Target, a bacterial DUF1841 family protein: MKKYDPHTAPVPEDWNLLDEAERIELIKRYHKKARVKLPNATLHAGIHTGVENQIAMGDETPVARTIERLLDEGLDRHDALHAVGAALAHHIHAIMANPETAPGEDAYYQELEALTARKWRES

Starting design, an 83-residue minibinder: LEKLLKIPEDSPLMRDIKRNLIQIFLAMKKDKAEELIKSGDFEALAELESNDEKFLEEVYDKMGKEAEFLIDIAKGIISGRNV

Modelled complex:
Amino acid sequence: MKKYDPHTAPVPEDWNLLDEAERIELIKRYHKKARVKLPNATLHAGIHTGVENQIAMGDETPVARTIERLLDEGLDRHDALHAVGAALAHHIHAIMANPETAPGEDAYYQELEALTARKWRES
Amino acid sequence: LEKLLKIPEDSPLMRDIKRNLIQIFLAMKKDKAEELIKSGDFEALAELESNDEKFLEEVYDKMGKEAEFLIDIAKGIISGRNV
Repeated sequence: MKKYDPHTAPVPEDWNLLDEAERIELIKRYHKKARVKLPNATLHAGIHTGVENQIAMGDETPVARTIERLLDEGLDRHDALHAVGAALAHHIHAIMANPETAPGEDAYYQELEALTARKWRES
Repeated sequence: LEKLLKIPEDSPLMRDIKRNLIQIFLAMKKDKAEELIKSGDFEALAELESNDEKFLEEVYDKMGKEAEFLIDIAKGIISGRNV
């Protein structure tokens, strides 16, 4: 897999052949070409990677279904990745804040279920 | 680093989330190390290489900012077209 495009789902077999560092660098390369100002380009690419990994896990997580639902509701794939990415980053941040009482996967699932295209587009 | 991350691993998802965070940490640490080498700040580089706990605090802070950034894209405050 030579290029990443958030608008097109990576083929799972091709994605699975990359290690995590390679996935992050591939996504960083996408954002570098776009010349986008980000709070932290590596961290942002890492969150994209996390969401794409969870999609590639199939039915082991609700993420693939959540992405498909958001597409059906009218988001493009990149916006759907951002919606899930916000939940992921928030969940990781909450875990890091209180390791002794770290939220489990149910908290993450609740955030995903609360996502709607209507709320995401609030314009 | 793994000992510092007290993330539950009681599901495939939580194990994947832990792996993802570890790799984000390592990628950000590499970026910081390259920056310090370029600027010649070898005292800071030595500190970075020896103090994962301190760098984890930086990752924590930036993770919160990433979450806010993504929420702002969602609310239309920031154009998300190419991010």

The site is a largely helical surface of the target. L43, I47, A89, I92 and M96 form a hydrophobic patch, with histidines such as H44, H82 and H93 nearby and charged residues such as E20, K28, E100 and E105 further out. The binder meets it mainly with helices 2 and 4 and its C-terminal tail. Nothing here is measured: the structures are predicted, and each effect on binding is a judgement drawn from how the predicting model rates the interface.

Q: The first candidate changes the binder's I to R at position 7, L to V at 21, M to Q at 63 and E to D at 66. How does it fare?

A: It ranks far worse than the start, which is kept. In helix 4, M63 lies against target L43, I47, A89, I92 and H93, whereas glutamine hydrogen-bonds to target N40 instead. D66 loses the hydrogen bond to target H44, R7 leaves target I95, V21 no longer reaches target M96, and the binder shifts. Lost hydrophobic contact is a likely cause, though no single replacement can be blamed.

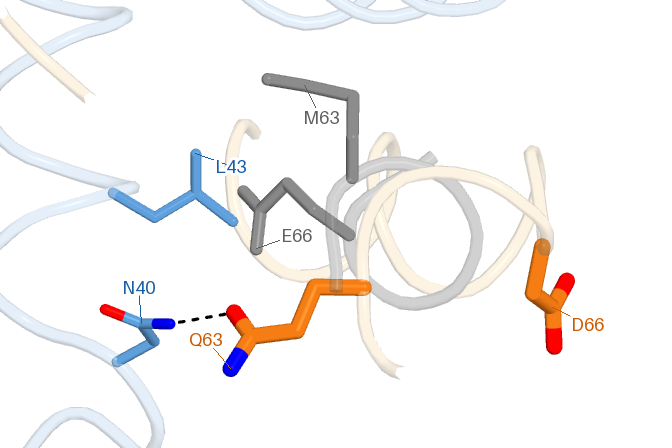
M to Q at 63 and E to D at 66 near target N40 and L43, with the old binder laid onto the new pose; old side chains are gray, new ones orange and target residues blue. Throughout, dashed lines are the polar contacts of just the one model drawn; the text follows the consensus of the predictions, so the two can differ.

Q: What follows from N to H at position 20, A to K at 27, V to K at 59 and M to F at 63?

A: The modelled interaction gets far weaker, so the start stays. F63 still occupies the hydrophobic patch and H20 adds hydrogen bonds, but K59 gives up target M96, and binder I17 loses target L88 and I92. K27 pairs with target E25 while approaching target K28, whose like charge may offset that gain.

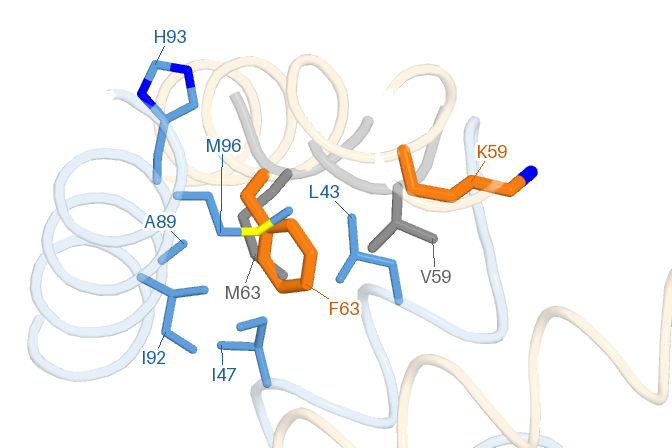
M to F at 63 and V to K at 59, with target L43, I47, A89, I92, H93 and M96.

Q: And I to A at position 7, P to A at 12, M to V at 28 and E to V at 66?

A: This candidate ranks about the same and is not adopted. V28 keeps methionine's contacts with target T42 and L43, and A7 trades target I95 for P99. V66 rests against target P39 and L43, suggesting that glutamate's hydrogen bond to target H44 is dispensable.

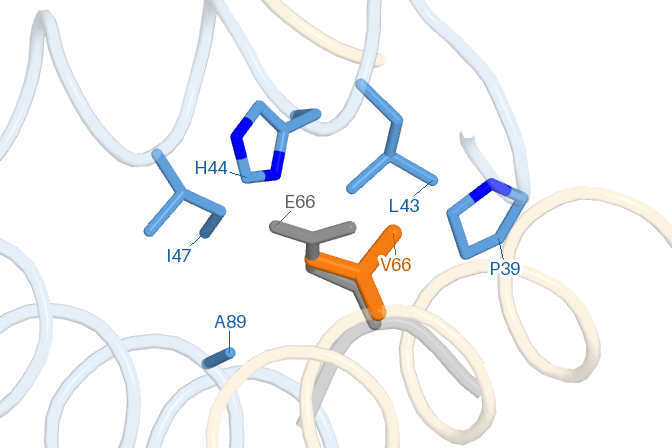
E to V at 66, with target P39, L43, H44, I47 and A89.

Q: What happens with A to V at position 67, I to L at 71, A to G at 74 and S to D at 79?

A: It ranks better and becomes the best design so far, with all four replacements carried forward. V67 sits against target A89 and H90 as alanine does, perhaps filling the space more fully. G74 eases away from target W120, while L71 and D79 make only glancing contacts. Elsewhere, binder M28, K65 and F69 gain target N40, P39 and V36 respectively, so the benefit may be spread out.

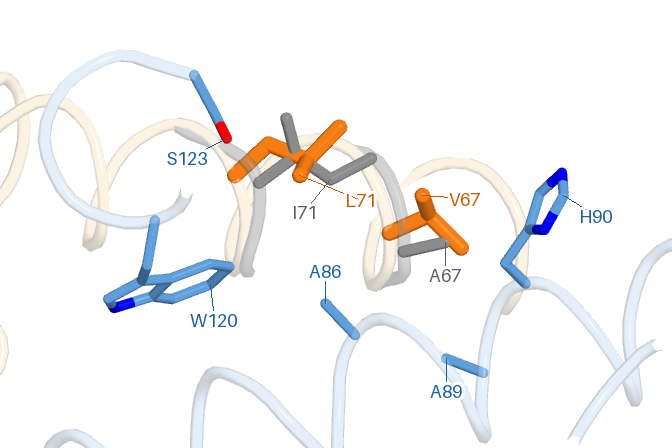
A to V at 67 and I to L at 71, with target A86, A89, H90, W120 and S123.

Q: How does that design respond to S to H at position 11, V to I at 59 and G to E at 74?

A: It becomes less likely to bind, by the model, and the replacements are dropped. H11 exchanges a hydrogen bond to target E105 for one to Y109, and I59 keeps target M96. E74 leans on target W120, while binder M28 and K65 lose their recent gains. Added bulk at 74 may unsettle helix 4.

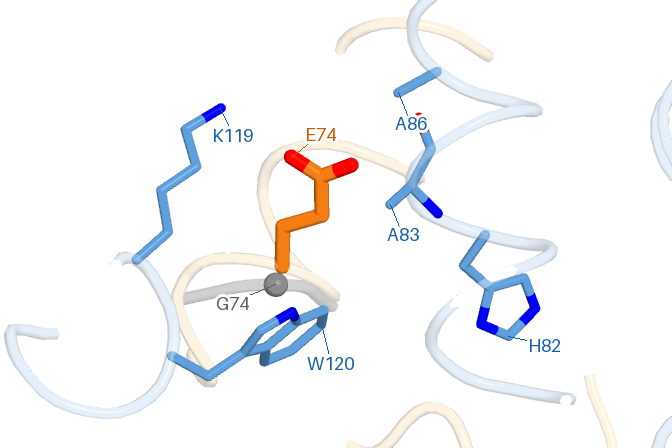
G to E at 74, with target H82, A83, A86, K119 and W120.

Q: Where do L to Y at position 13, Y to N at 60, L to V at 70 and V to N at 83 lead?

A: The candidate ranks far worse and is set aside. Y13 hydrogen-bonds to target H91 but loses leucine's contacts with target Q54, T61 and Y109, and the nearby salt bridge from binder K6 to target E100 disappears. N60 retains only target M96, V70 trades target G85 for W120, and N83 loses backbone hydrogen bonds to target H48 and H82. Several losses could contribute.

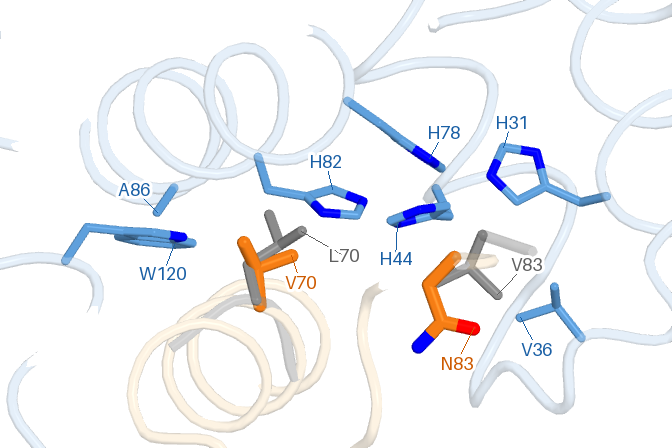
V to N at 83 and L to V at 70, with target H31, V36, H44, H78, H82, A86 and W120.

Q: What about I to L at position 24, G to W at 74 and V to Q at 83?

A: The modelled interaction gets weaker, and nothing is kept. The terminal V83 tucks against target A34 and L38 while its backbone hydrogen-bonds to target H31, H44, H48 and H82. Glutamine holds no lasting contact, so a nonpolar side chain may help seat that backbone. W74 reaches target L75, A83 and L115, and L24 exchanges target G46 for T42.

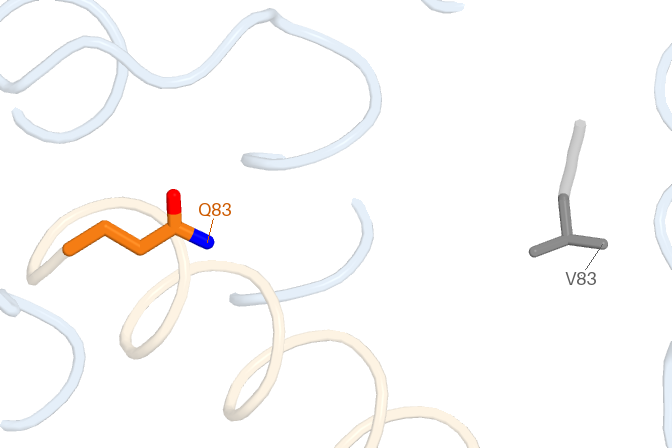
V to Q at 83, with the old binder laid onto the new pose.

Q: How do M to H at position 14, K to W at 75, G to Q at 80 and V to Q at 83 compare with the best design so far?

A: Together they rank worse and are discarded. Q83 again comes away from the target, and Q80 loses glycine's faint contact with target H78 and H82. H14 keeps target G104 but not E105, while W75 still meets target S123. The released tail is a plausible cause.

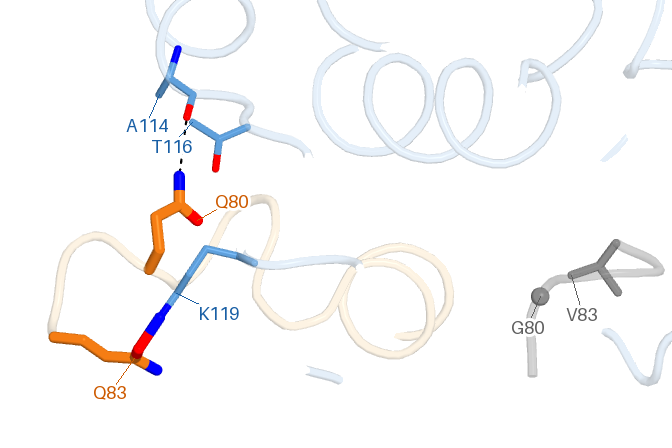
V to Q at 83 and G to Q at 80, with target A114, T116 and K119 and the old binder laid onto the new pose.

Q: What is the effect of P to R at position 12, Q to R at 23 and D to A at 31?

A: The ranking hardly moves, and the best design so far stands. A31 gives up a salt bridge to target K28 and a hydrogen bond to target T42. At the other end of helix 2, R12 gains a salt bridge to target E60, while R23 stays against target E20. These polar changes may cancel, or may each matter little.

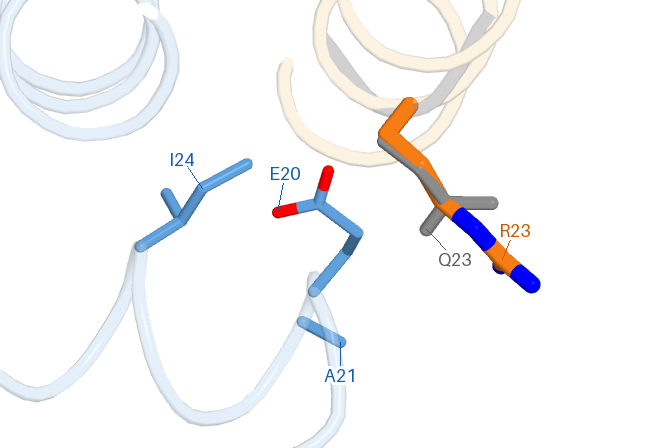
Q to R at 23, with target E20, A21 and I24.

Q: Take L to M at position 13, M to F at 14, M to H at 28 and F to Y at 69. What results?

A: By the model, this candidate is less likely to bind, so it is not kept. M13 and F14 retain their predecessors' partners. H28 hydrogen-bonds to target N40 but loses T42, and Y69 bonds to the backbone of target K37 but loses V36. These mixed exchanges do not clearly explain the decline.

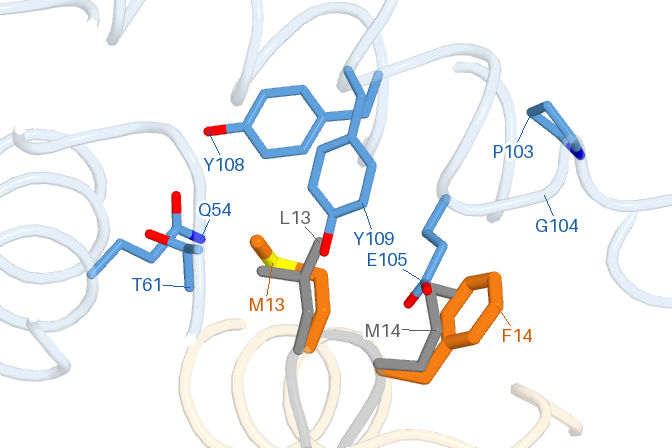
L to M at 13 and M to F at 14, with target Q54, T61, G104, E105, Y108 and Y109.

Q: What comes of L to Y at position 56, G to R at 64 and V to N at 67?

A: The modelled interaction is far weaker, and all three are dropped. Y56 loses target M96, and N67 leaves target A89 and H90 for H93. R64 reaches target M96 and A97, but the binder shifts, and its K6, I7 and M14 lose contacts. This face of helix 4 may accommodate extra bulk or polarity poorly.

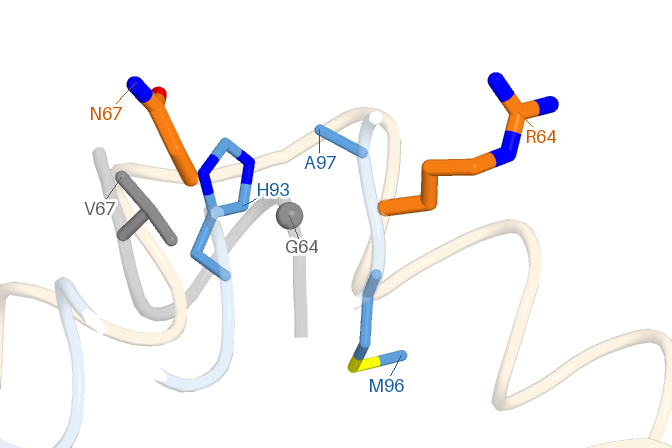
V to N at 67 and G to R at 64, with target H93, M96 and A97 and the old binder laid onto the new pose.

Q: How does a candidate with Y to K at position 60, K to A at 62 and K to E at 65 rank?

A: About level with the best design so far, which stays. K60 loses target H93 but still lies along target M96 and A97, presumably using its hydrocarbon stem, so an aromatic ring seems unnecessary. A62 and E65 only brush the target, where the lysines also have limited contact.

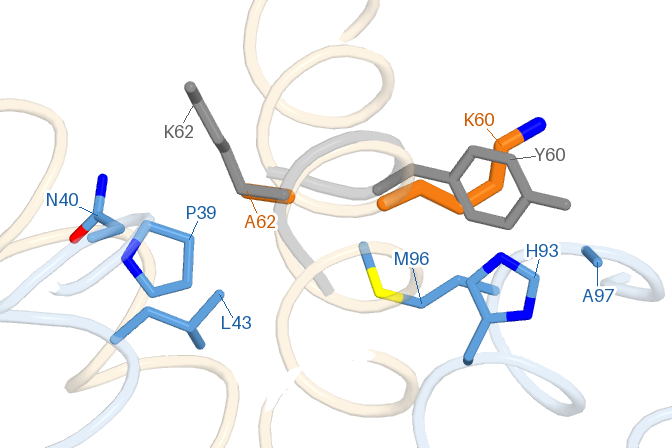
Y to K at 60 and K to A at 62, with target P39, N40, L43, H93, M96 and A97.

Q: And one with R to Y at position 19, D to V at 79 and N to Y at 82?

A: Predicted binding is essentially unchanged, and the candidate is not adopted. Y19 still touches target E20 but cannot keep arginine's salt bridge, and V79 remains peripheral. Y82 spreads across target Y30, K33 and A34, while binder V83 loses some backbone hydrogen bonds. Gains and losses appear to balance.

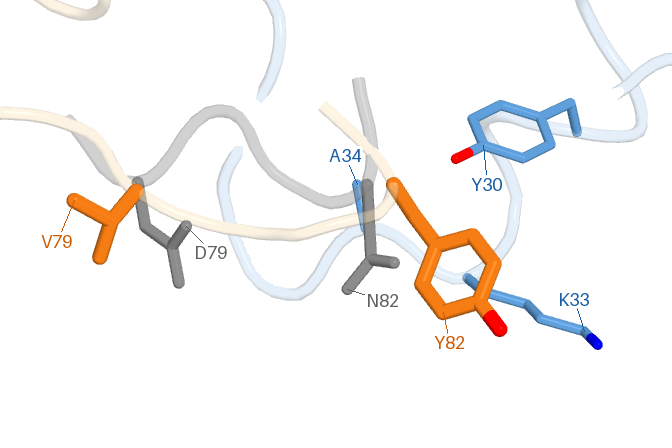
N to Y at 82 and D to V at 79, with target Y30, K33 and A34.

Q: What do Y to L at position 60, G to K at 74 and I to L at 78 do?

A: The design ranks far worse, so none is retained. L60 keeps tyrosine's neighbours but lacks its backbone hydrogen bond to target H93. K74 engages target W120 and S123, while binder L78 and F69 both lose target V36. A larger residue at 74 again accompanies a decline, though the contacts do not explain its size.

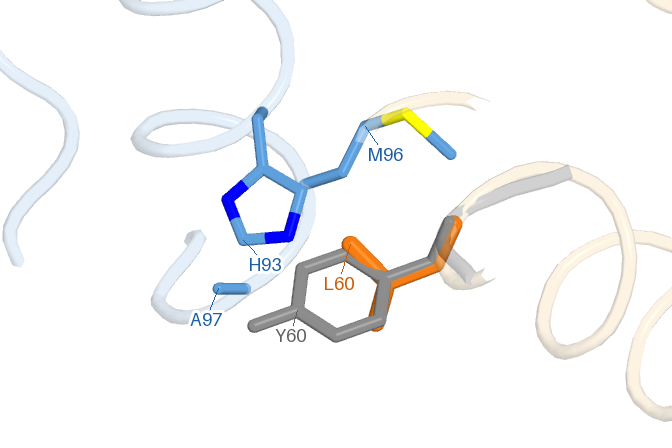
Y to L at 60, with target H93, M96 and A97.

Q: What happens with L to V at position 13, K to N at 75 and D to E at 79?

A: The modelled interaction gets stronger, making this the best design so far. V13 keeps target Q54, T61, E105 and Y109, losing only Y108. N75 still meets target S123, and E79 has no stable partner. Binder K6, I7 and M63 add contacts with target E100, P99 and M96 respectively. The smaller valine may let the binder settle closer, but its effect is not isolated.

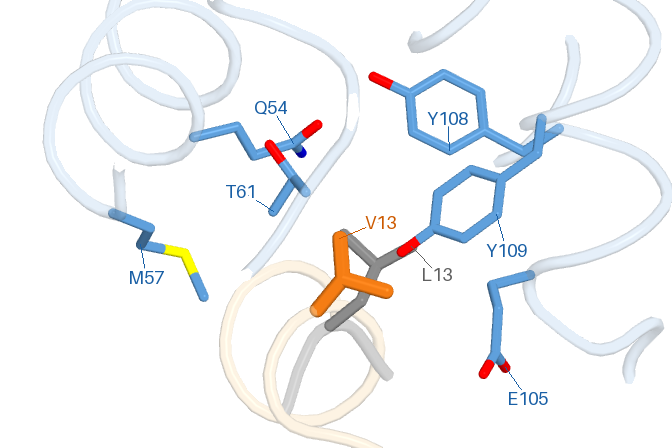
L to V at 13, with target Q54, M57, T61, E105, Y108 and Y109.

Q: How does this design take K to A at position 6, L to Y at 21, I to T at 24 and V to L at 59?

A: It ranks worse, and the replacements are discarded. A6 cannot form lysine's salt bridge to target E100, and T24 loses target G46. Y21 still contacts target I92 and M96, but L59 turns from target M96 to L43, and binder L56 also loses M96. Both the missing charge pair and a poorer hydrophobic fit may contribute.

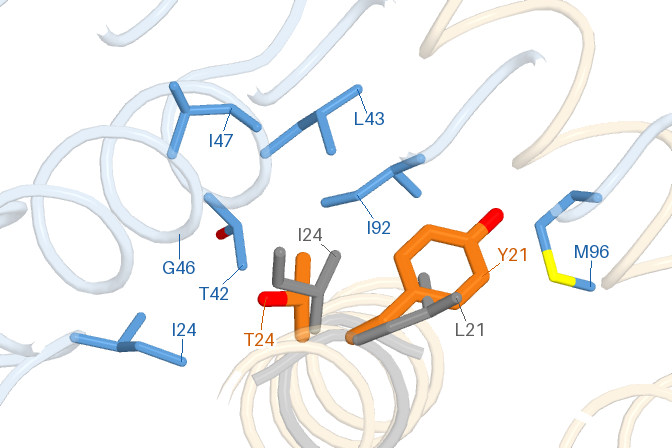
I to T at 24 and L to Y at 21, with the target's own I24, T42, L43, G46, I47, I92 and M96.

The best design overall ranks far better than the start. It combines L to V at position 13, A to V at 67, I to L at 71, A to G at 74, K to N at 75 and S to E at 79.

Its sequence: LEKLLKIPEDSPVMRDIKRNLIQIFLAMKKDKAEELIKSGDFEALAELESNDEKFLEEVYDKMGKEVEFLLDIGNGIIEGRNV

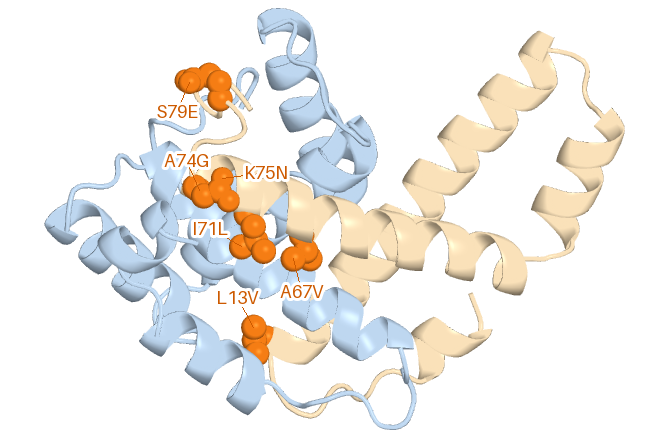
The final complex, with the target pale blue, the binder pale orange and side chains that differ from the start as orange spheres.

The predictions favor a binder that covers the target's hydrophobic patch with aliphatic side chains: I17, L21 and I24 from helix 2, and L56, V59, M63 and V67 from helix 4. They also favor compact valine at 13, glycine at 74 facing target W120, and a terminal valine whose backbone reaches target H31, H44 and H48. The salt bridge from binder K6 to target E100 appears worth keeping, whereas binder positions 12, 19, 23, 31, 62 and 65 look more tolerant.

The predictions disfavor candidates with glutamine or phenylalanine at 63, asparagine at 67, large residues at 74 or polar amides at 83. Because every replacement comes with others, these preferences are inferences. Across the candidates, keeping the hydrophobic face and the tail seated seems to matter more to predicted binding than adding hydrogen bonds.